# Mutating a nanobody against an archaeal DUF655 domain-containing protein

Target, a DUF655 domain-containing protein: MHRSFERVYENVAYVLDYLPTGYPHDTRPLSLREPILQLVGRDYFMLLEAVPRKTFKDFKLHERVVVGRARVKVDRITRRLTYDELTSTAKTELPYAIVEIIKETEDRFVKFLNTCSLVSMRTHALELLPGIGKKTAMKILEERRRAPFKSLEDFKKRTGISNVMDILVERIVEEIKGKTRHYFFVYRPLAQR

Starting nanobody, numbered sequentially along the chain: QVQLVESGGGLVQAGGSLRLSCAASGISISSLAMAWYRQDPGKQRALVARIFTGGSTDYDDSVKGRFTISRDNAKNTVHLQMNSLKPEDTAVYYCNALNLNSAQDYWGQGTQVTVSS

The predicted pose of the binder on its target:
């Protein structure tokens, strides 16, 4: 039994790779192969395979493209991808695309830092961020209690955690890989699959 | 002045091993994603392995199971353990550091790895 993914879908994505003659393992004649895009979605970090419209033959890595109803350069989304289905180029570019997404949607991550709470009796959500242990999480919570963080820059200045972008990118990549028990940023259907 | 200095390259027989080292100075790697890239003549650099600040790793499919990237933040070094080497692994290998907060890239000068059959 499958749940509908149409309730949650991406409107904007970033280009991870462009394969103008499709996948190299495709054995069909070139006239039957479609160009392929591999993308990461802005709102849910879904990895997407797409076919560009025939009139668009150049795509830049990390290019922002509309994939929802107002799409222009993208003809259609063909499927969701797993991390391991990404090309080597796409895997290389994924952290950089995530940085662009975080910059575009900074308020979402600031809200997460200001509002995240316990995930269990003994574990705070902050402790699940790479390199953040209980002691560091307590320091973050103390600063948060004094005043909400206004930006990622404010977070860095007040906590001394200068690599917050690296931490967020690493966490999102781990969630995309399915290597985490909790999903803070990446949309994942409930375990009905 | 930020510097990345690679060492450990050289000539090795197929099936052999090498351990590349990258020593950083002028910056602490504890807050940086670190990587090894390779460059073949006439081609752009390609990612071989990456390690994030929290220790998560990525590998090119061609080296999975044979190469291991690691970091030692206390010594400010990154390593690439290269096992079961093949002639196809012959390339110049570069250490790379990226501060994702500032988008500043740092590159080493490269070290030659040559694998003979």
């Amino acid at each position: 039994m499958h749940r509908s993914f149409e309730r949650v879908y991406e409107n904007v994505a970033y280009v991870l790779d462009y394969l103008p003659t499709g996948y190299p393992h495709d054995t069909r004649p070139l006239s039957l192969r479609e160009p392929i895009l591999q993308l990461v979605g802005r709102d849910y970090f879904m990895l997407l395979e797409a076919v560009p419209r025939k009139t668009f033959k150049d795509f830049k890595l990390h290019e922002r493209v509309v994939v929802g109803r107002a799409r222009v350069k993208v003809d259609r989304i063909t499927r969701r991808l797993t991390y391991d289905e990404l090309t080597s180029t796409a895997k290389t570019e994924l952290p950089y695309a995530i940085v662009e997404i975080i910059k575009e949607t900074e308020d979402r991550f600031v809200k997460f830092l200001n509002t995240c709470s316990l995930v269990s009796m003994r574990t705070h959500a902050l402790e699940l961020l790479p390199g953040i242990g209980k002691k560091t999480a307590m320091k973050i919570l103390e600063e948060r209690r004094r005043a909400p963080f206004k930006s990622l820059e404010d977070f860095k200045k007040r906590t001394g955690i200068s690599n917050v972008m690296d931490i967020l990118v690493e966490r999102i990549v781990e969630e995309i890989k399915g290597k985490t028990r909790h999903y803070f940023f990446v949309y994942r259907p409930l375990a009905q699959r | 002045q930020v510097q990345l200095v690679e060492s450990g390259g050289g000539l090795v027989q197929a099936g052999g091993s090498l351990r590349l080292s990258c020593a950083a100075s002028g910056i602490s790697i504890s807050s940086l994603a670190m990587a090894w890239y390779r460059q073949d003549p006439g081609k752009q650099r390609a990612l071989v392995a990456r390690i994030f600040t929290g220790g998560s790793t990525d590998y090119d499919d061609s080296v999975k199971g044979r190469f291991t990237i690691s970091r030692d933040n206390a010594k400010n070094t990154v390593h690439l353990q290269m096992n079961s080497l093949k002639p196809e692994d012959t390339a110049v290998y570069y250490c790379n550091a990226l501060n994702l907060n500032s988008a500043q890239d740092y590159w080493g000068q490269g070290t030659q790895v040559t694998v003979s059959s």

The structures and binding effects here are model predictions, and experiments might show otherwise.

## CDR2 and the CDR3 leucine

The first design adds G54P and L100F to the starting nanobody, our initial baseline. From what the model says, the pair likely diminishes binding greatly, leaving no reliable pose. In the baseline, G54 in CDR2 hydrogen-bonds through its backbone to target E170, and L100 in CDR3 rests against target V99, D166 and V169. Proline has no backbone NH to donate and phenylalanine needs more room, so either could be responsible.

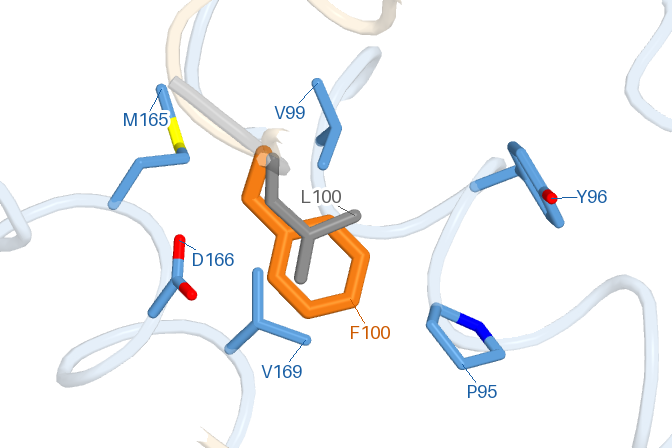
L100F near target V99, D166 and V169, with the old side chain in gray, the new one in orange and target residues in blue. Here and below, any dashes link polar atoms that lie close in one sampled model; some don't hold up in repeat predictions, and the text doesn't count them.

Under R50G and D58E, both in CDR2, the interface is predicted to become much weaker, and the model cannot place the binder with confidence. R50 normally hydrogen-bonds to the backbone of target T92 and lies against P95, while D58 hydrogen-bonds to target Y83 and forms a salt bridge with K177. Glycine removes a whole side chain and glutamate pushes a charge farther out, but their effects cannot be separated.

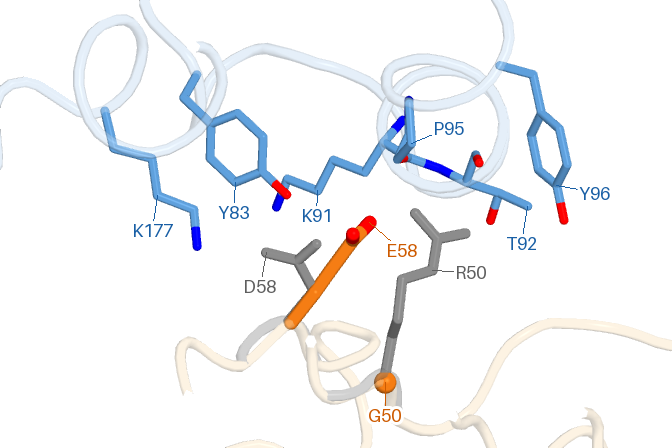
R50G and D58E laid onto the baseline pose, near target Y83, T92, P95 and K177.

In simulations of the complex, the S56V variant is predicted to bind far less favorably than the baseline and finds no dependable pose. S56 in CDR2 nestles against target E170 and E174, hydrogen-bonding to both, and its backbone also bonds to E170. Valine offers these carboxylates methyl groups in place of a hydroxyl, which suggests that the hydroxyl matters.

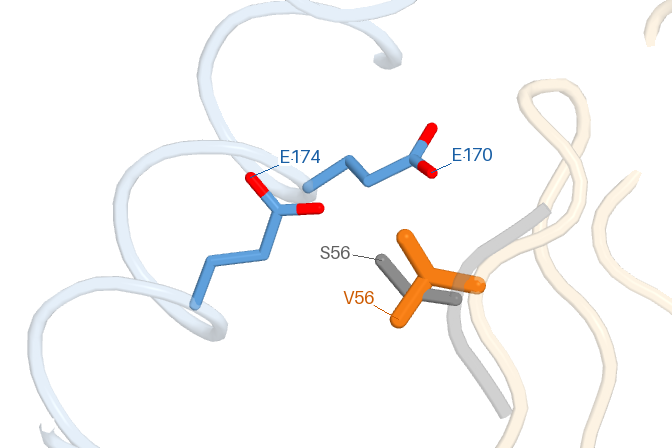
S56V beside target E170 and E174.

The combination of T53V and L100V appears, in the model, to disfavor binding strongly, and the pose becomes uncertain. T53 in CDR2 only grazes target N163, D166 and E170, but valine would put a nonpolar group in that polar setting. The shorter V100 might also fail to reach target V99 and V169 as leucine does.

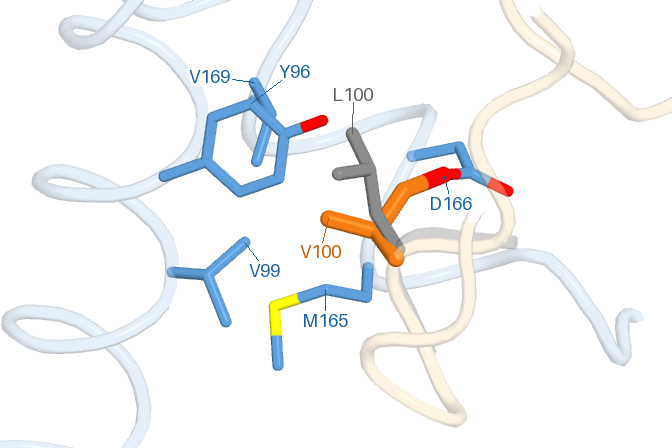
L100V near target V99, D166 and V169.

According to the model, S56K with D58Y likely reduces binding sharply, with no trustworthy pose. Lysine might seem a good match for target E170 and E174, but it is far longer than the serine that bonds to them. Tyrosine meanwhile puts a large ring where D58 meets target Y83 and K177, so the cause is ambiguous.

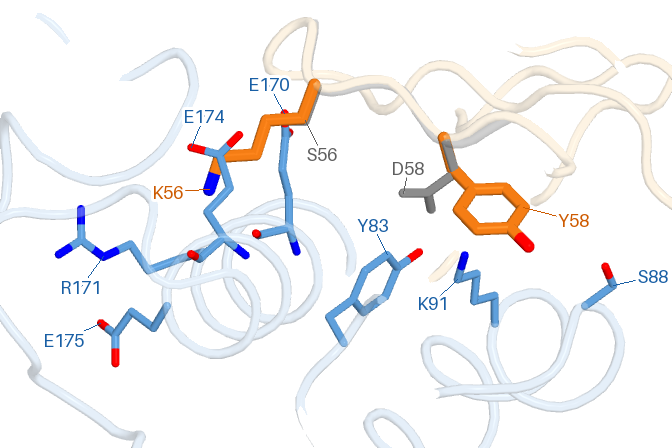
S56K and D58Y laid onto the baseline pose, near target E170, E174 and Y83.

## Along CDR2, with a look at CDR1

With T53S, the interface is expected to become stronger, and this design becomes the baseline. Serine keeps the hydroxyl and drops a methyl group. Like threonine, it only brushes target N163, D166 and E170, so its own contacts do not explain the gain.

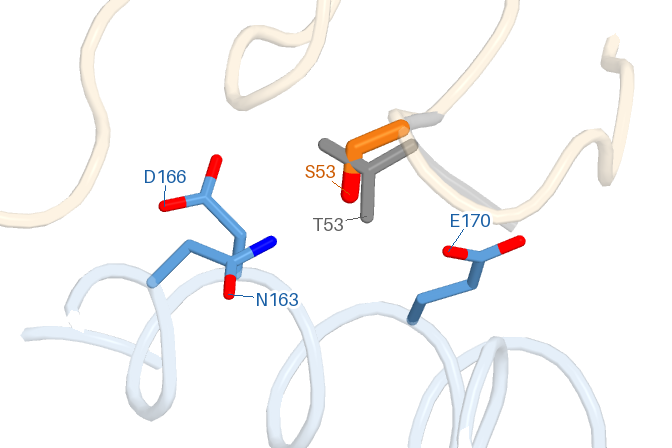
T53S near target N163, D166 and E170.

The R50K variant is predicted to bind less favorably than the new baseline. Here R50 hydrogen-bonds to the backbones of target K91 and T92 and lies against P95, whereas lysine makes only glancing contact with T92 and P95. The charge is unchanged, so arginine's reach and its flat, hydrogen-bonding tip probably matter in this setting.

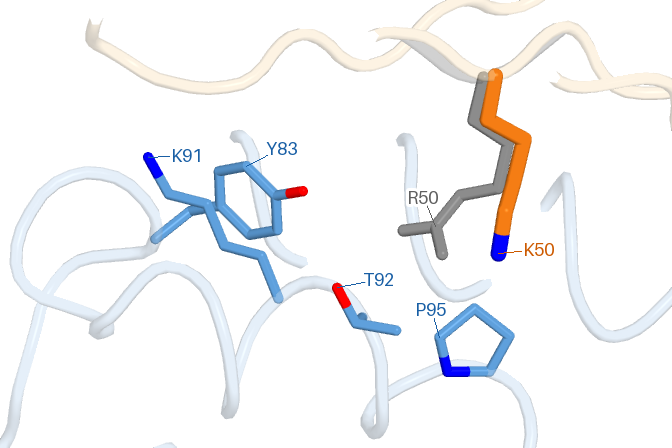
R50K near target K91, T92 and P95.

Taken as a pair, R50L and F52L appear to disfavor predicted binding heavily, and no convincing pose emerges. Leucine cannot reproduce the side-chain hydrogen bonds of R50. At position 52, also in CDR2, it replaces a broad aromatic ring that covers target P95, E170 and V173. Either loss could contribute.

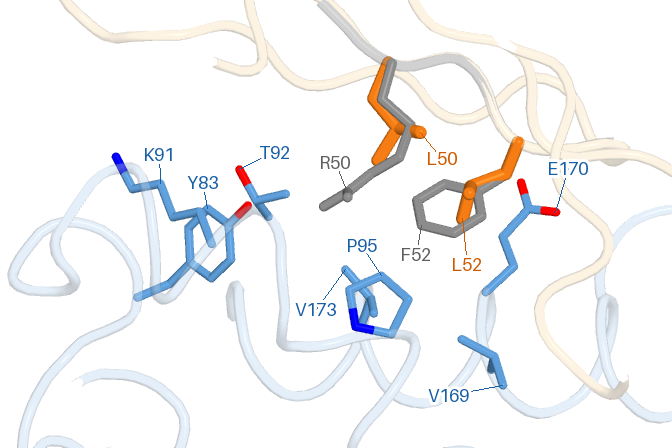
R50L and F52L laid onto the baseline pose, near target K91, T92, P95 and V173.

The model indicates that S31N with F52P likely diminishes binding greatly, leaving the binder's position unresolved. S31 in CDR1 touches target N163, and asparagine is a somewhat larger polar substitute. Proline removes the ring that F52 lays on target P95 and V173 and also constrains the backbone, making it a plausible but unproven cause.

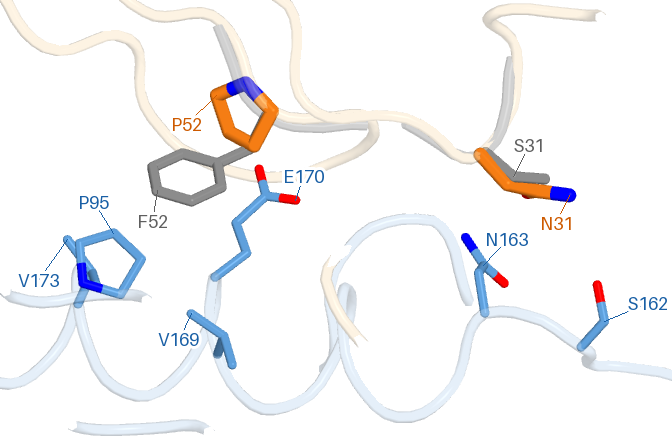
S31N and F52P laid onto the baseline pose, near target N163, P95 and V173.

Under S53H and G55T, the modelled interface becomes much weaker and has no reliable arrangement. S53 sits lightly beside target N163, D166 and E170, and the backbone of G55 hydrogen-bonds to E170. Both mutations add bulk to the CDR2 turn, which may crowd or reshape it.

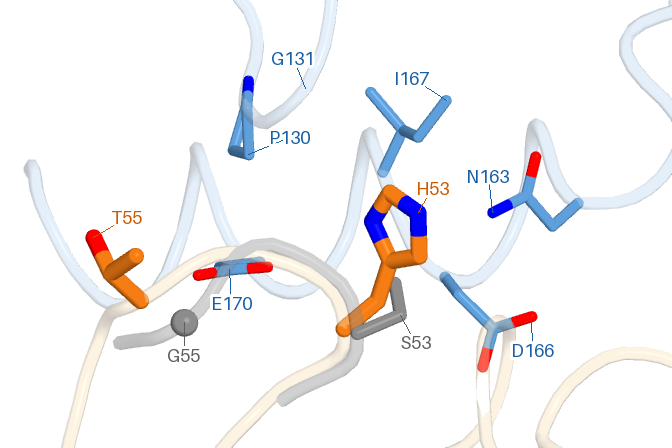
S53H and G55T near target N163, D166 and E170.

In simulations, the variant with S53T and S56A is expected to bind far less favorably than the baseline, without a credible pose. S53T merely restores the starting threonine, so this is the starting nanobody plus S56A. Alanine is too small for crowding to be a likely problem, which points again to the serine hydroxyl and its bonds with target E170 and E174.

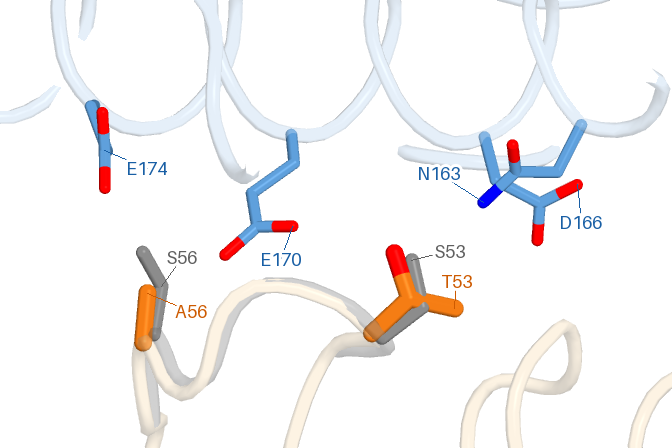
S53T and S56A laid onto the baseline pose, near target D166, E170 and E174.

Taken on its own, F52E appears to disfavor binding strongly in the model, which can no longer settle on a pose. The ring that covers target P95, E170 and V173 gives way to a carboxylate. That probably sacrifices hydrophobic packing while bringing a negative charge close to E170.

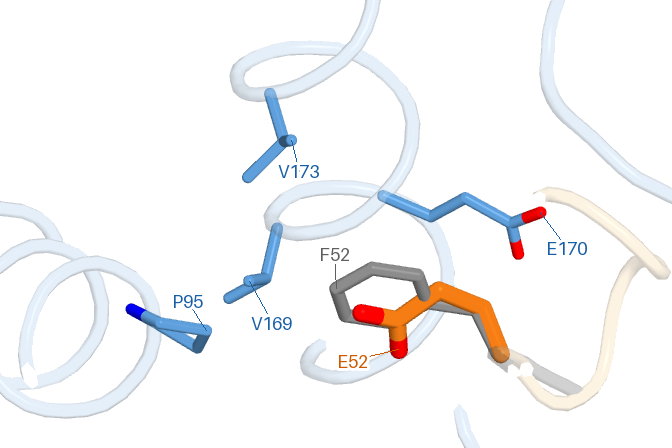
F52E laid onto the baseline pose, near target P95, V169, E170 and V173.

## CDR3 and the contacts flanking it

From what the model says, T57E with L100I likely weakens binding considerably. E57 in CDR2 keeps the backbone hydrogen bond to target K177, and I100 still meets target V99, D166 and V169. However, the binder's neighboring N101 loses its hydrogen bonds to target D166 and the backbones of S162 and M165. Isoleucine's branch near the backbone may shift CDR3, although T57E cannot be excluded.

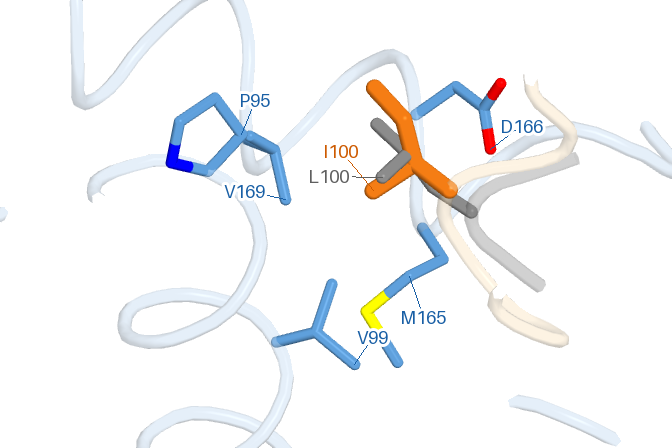
L100I near target V99, M165, D166 and V169.

Under R50Q and N101W, the interface is predicted to become weaker, and the nanobody docks differently. In the baseline, R50 bonds to the backbones of target K91 and T92, while N101 in CDR3 bonds to target K156, S162, M165 and D166. Now Q50 hydrogen-bonds to target R145, and W101 lies against target H124, E127, K134, A137, M138 and L141. These new contacts apparently do not make up for those left behind.

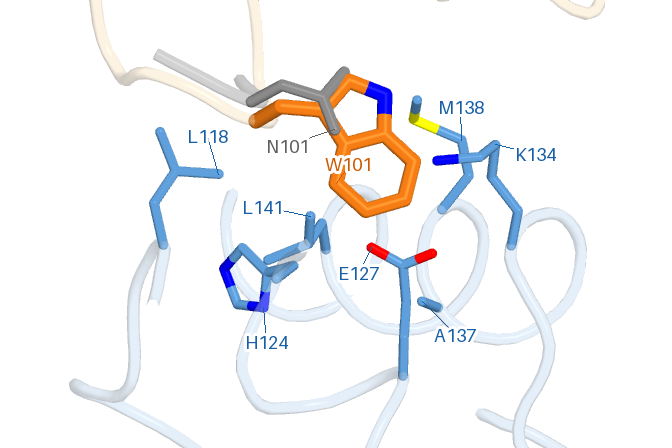
N101W near target H124, K134, M138 and L141, with the old binder laid onto the new pose.

The G55A variant is computed to bind about as favorably as the baseline and is not carried forward. Alanine preserves the backbone hydrogen bond to target E170, although the binder's S56 loses its bond to target E174. The turn seems to tolerate a methyl group without profiting from it.

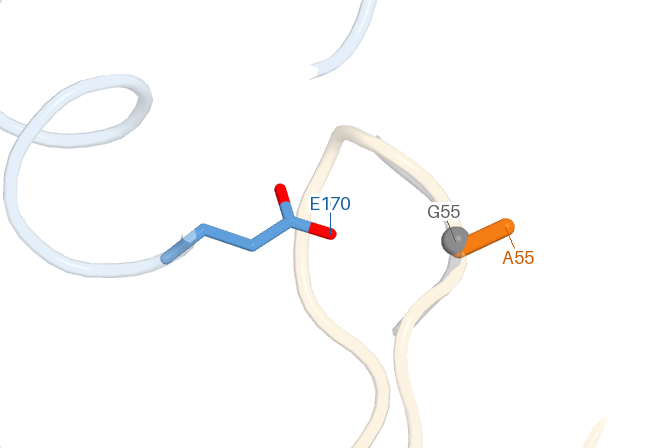
G55A beside target E170.

Together, S31V and N101D appear to favor predicted binding strongly, and both enter the baseline. V31 touches target N163 as serine does. D101 turns a hydrogen bond with target K156 into a salt bridge, keeps its bond to the M165 backbone and rests against N163 and M165, while giving up the bonds to S162 and D166. Elsewhere on the binder, S53 gains hydrogen bonds to target D166, and F52 loses contact with target V173. The charge pairing is an attractive explanation, but neither mutation is tested alone.

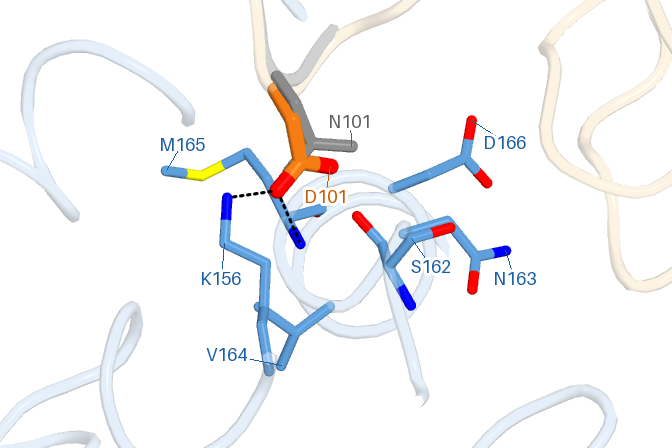
N101D near target K156, N163, M165 and D166.

In the model's estimate, V31N with D101V likely diminishes binding greatly. N31 adds a hydrogen bond to target N163, but V101 retains only its packing against target M165, losing the salt bridge to K156 and the bond to the M165 backbone. The binder's S53 also lets go of target D166, and L100 of target V99. This fits a role for the aspartate, though V31N may contribute.

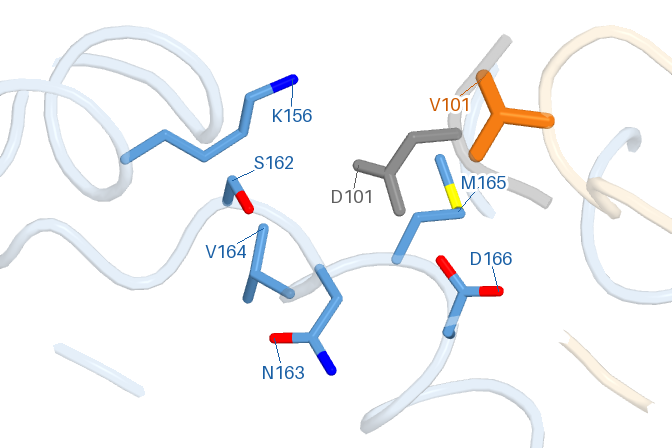
D101V near target K156, N163 and M165.

With V31T and D58I, the interface is expected to become stronger, and both mutations are kept. T31 still touches target N163. I58 gives up the hydrogen bond to target Y83 and the salt bridge with K177, and only skims those residues, K91, P95 and V173. The binder's F52 gains contact with target V169, while R50 loses its contacts with target K91, T92 and P95. These changes do not readily explain the gain, but they suggest that the D58 salt bridge is dispensable.

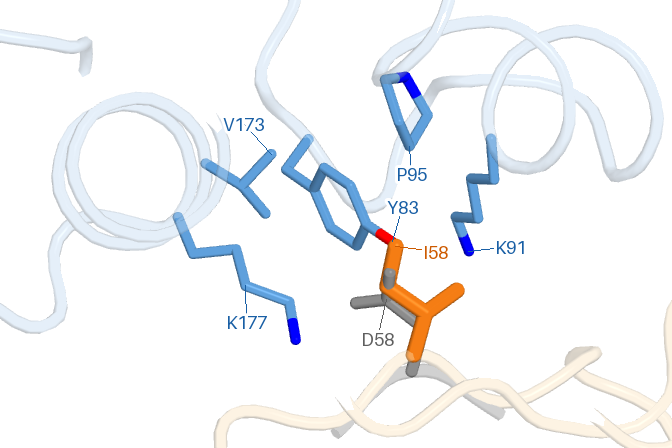
D58I near target Y83, K91, P95, V173 and K177.

## The whole interface

That last design is the best overall. It differs from the start by S31T, T53S, D58I and N101D, has a confidently modelled interface, and is predicted to bind far more favorably.

Final nanobody: QVQLVESGGGLVQAGGSLRLSCAASGISISTLAMAWYRQDPGKQRALVARIFSGGSTIYDDSVKGRFTISRDNAKNTVHLQMNSLKPEDTAVYYCNALNLDSAQDYWGQGTQVTVSS

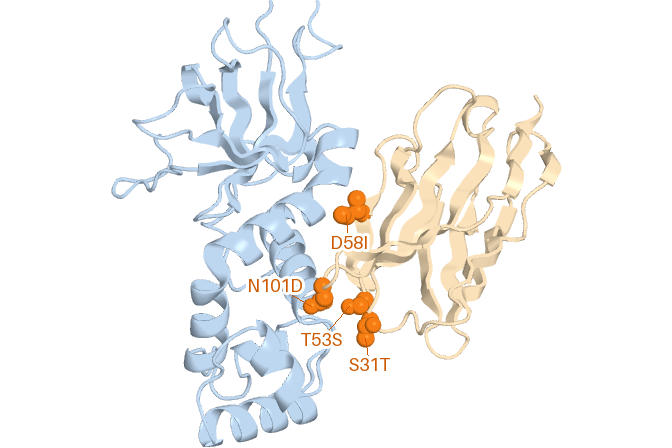
The final complex, with the target in pale blue, the binder in pale orange and the side chains that differ from the start as orange spheres.

The predictions favor a binder whose CDR2 fits the target helix carrying D166, E170 and E174. That means a small hydroxyl side chain at binder position 53, glycine at 54, glycine or alanine at 55, and serine at 56, with the backbone of this turn bonding to target E170. Beside it, the aromatic F52 covers target P95, V169, E170 and V173.

In CDR3, they favor leucine at 100 against target V99, M165 and V169, although its replacements are only tested alongside other mutations. Aspartate at 101, facing target K156, belongs to the best-performing designs. Binder position 31 accepts serine, valine or threonine against target N163, and position 58 need not be charged. Arginine remains the preferred choice at 50, even though its contacts fade in the final model. Untested contacts complete the interface: binder L47, L98, D60, D61 and K64 meet target T92, Y96, S88, K91 and D84, respectively.

The predictions argue most clearly against removing the hydroxyl at 56 or putting an acid at 52. On the less direct evidence of paired mutations, they also discourage proline or added bulk in the CDR2 turn and nonpolar side chains at 101.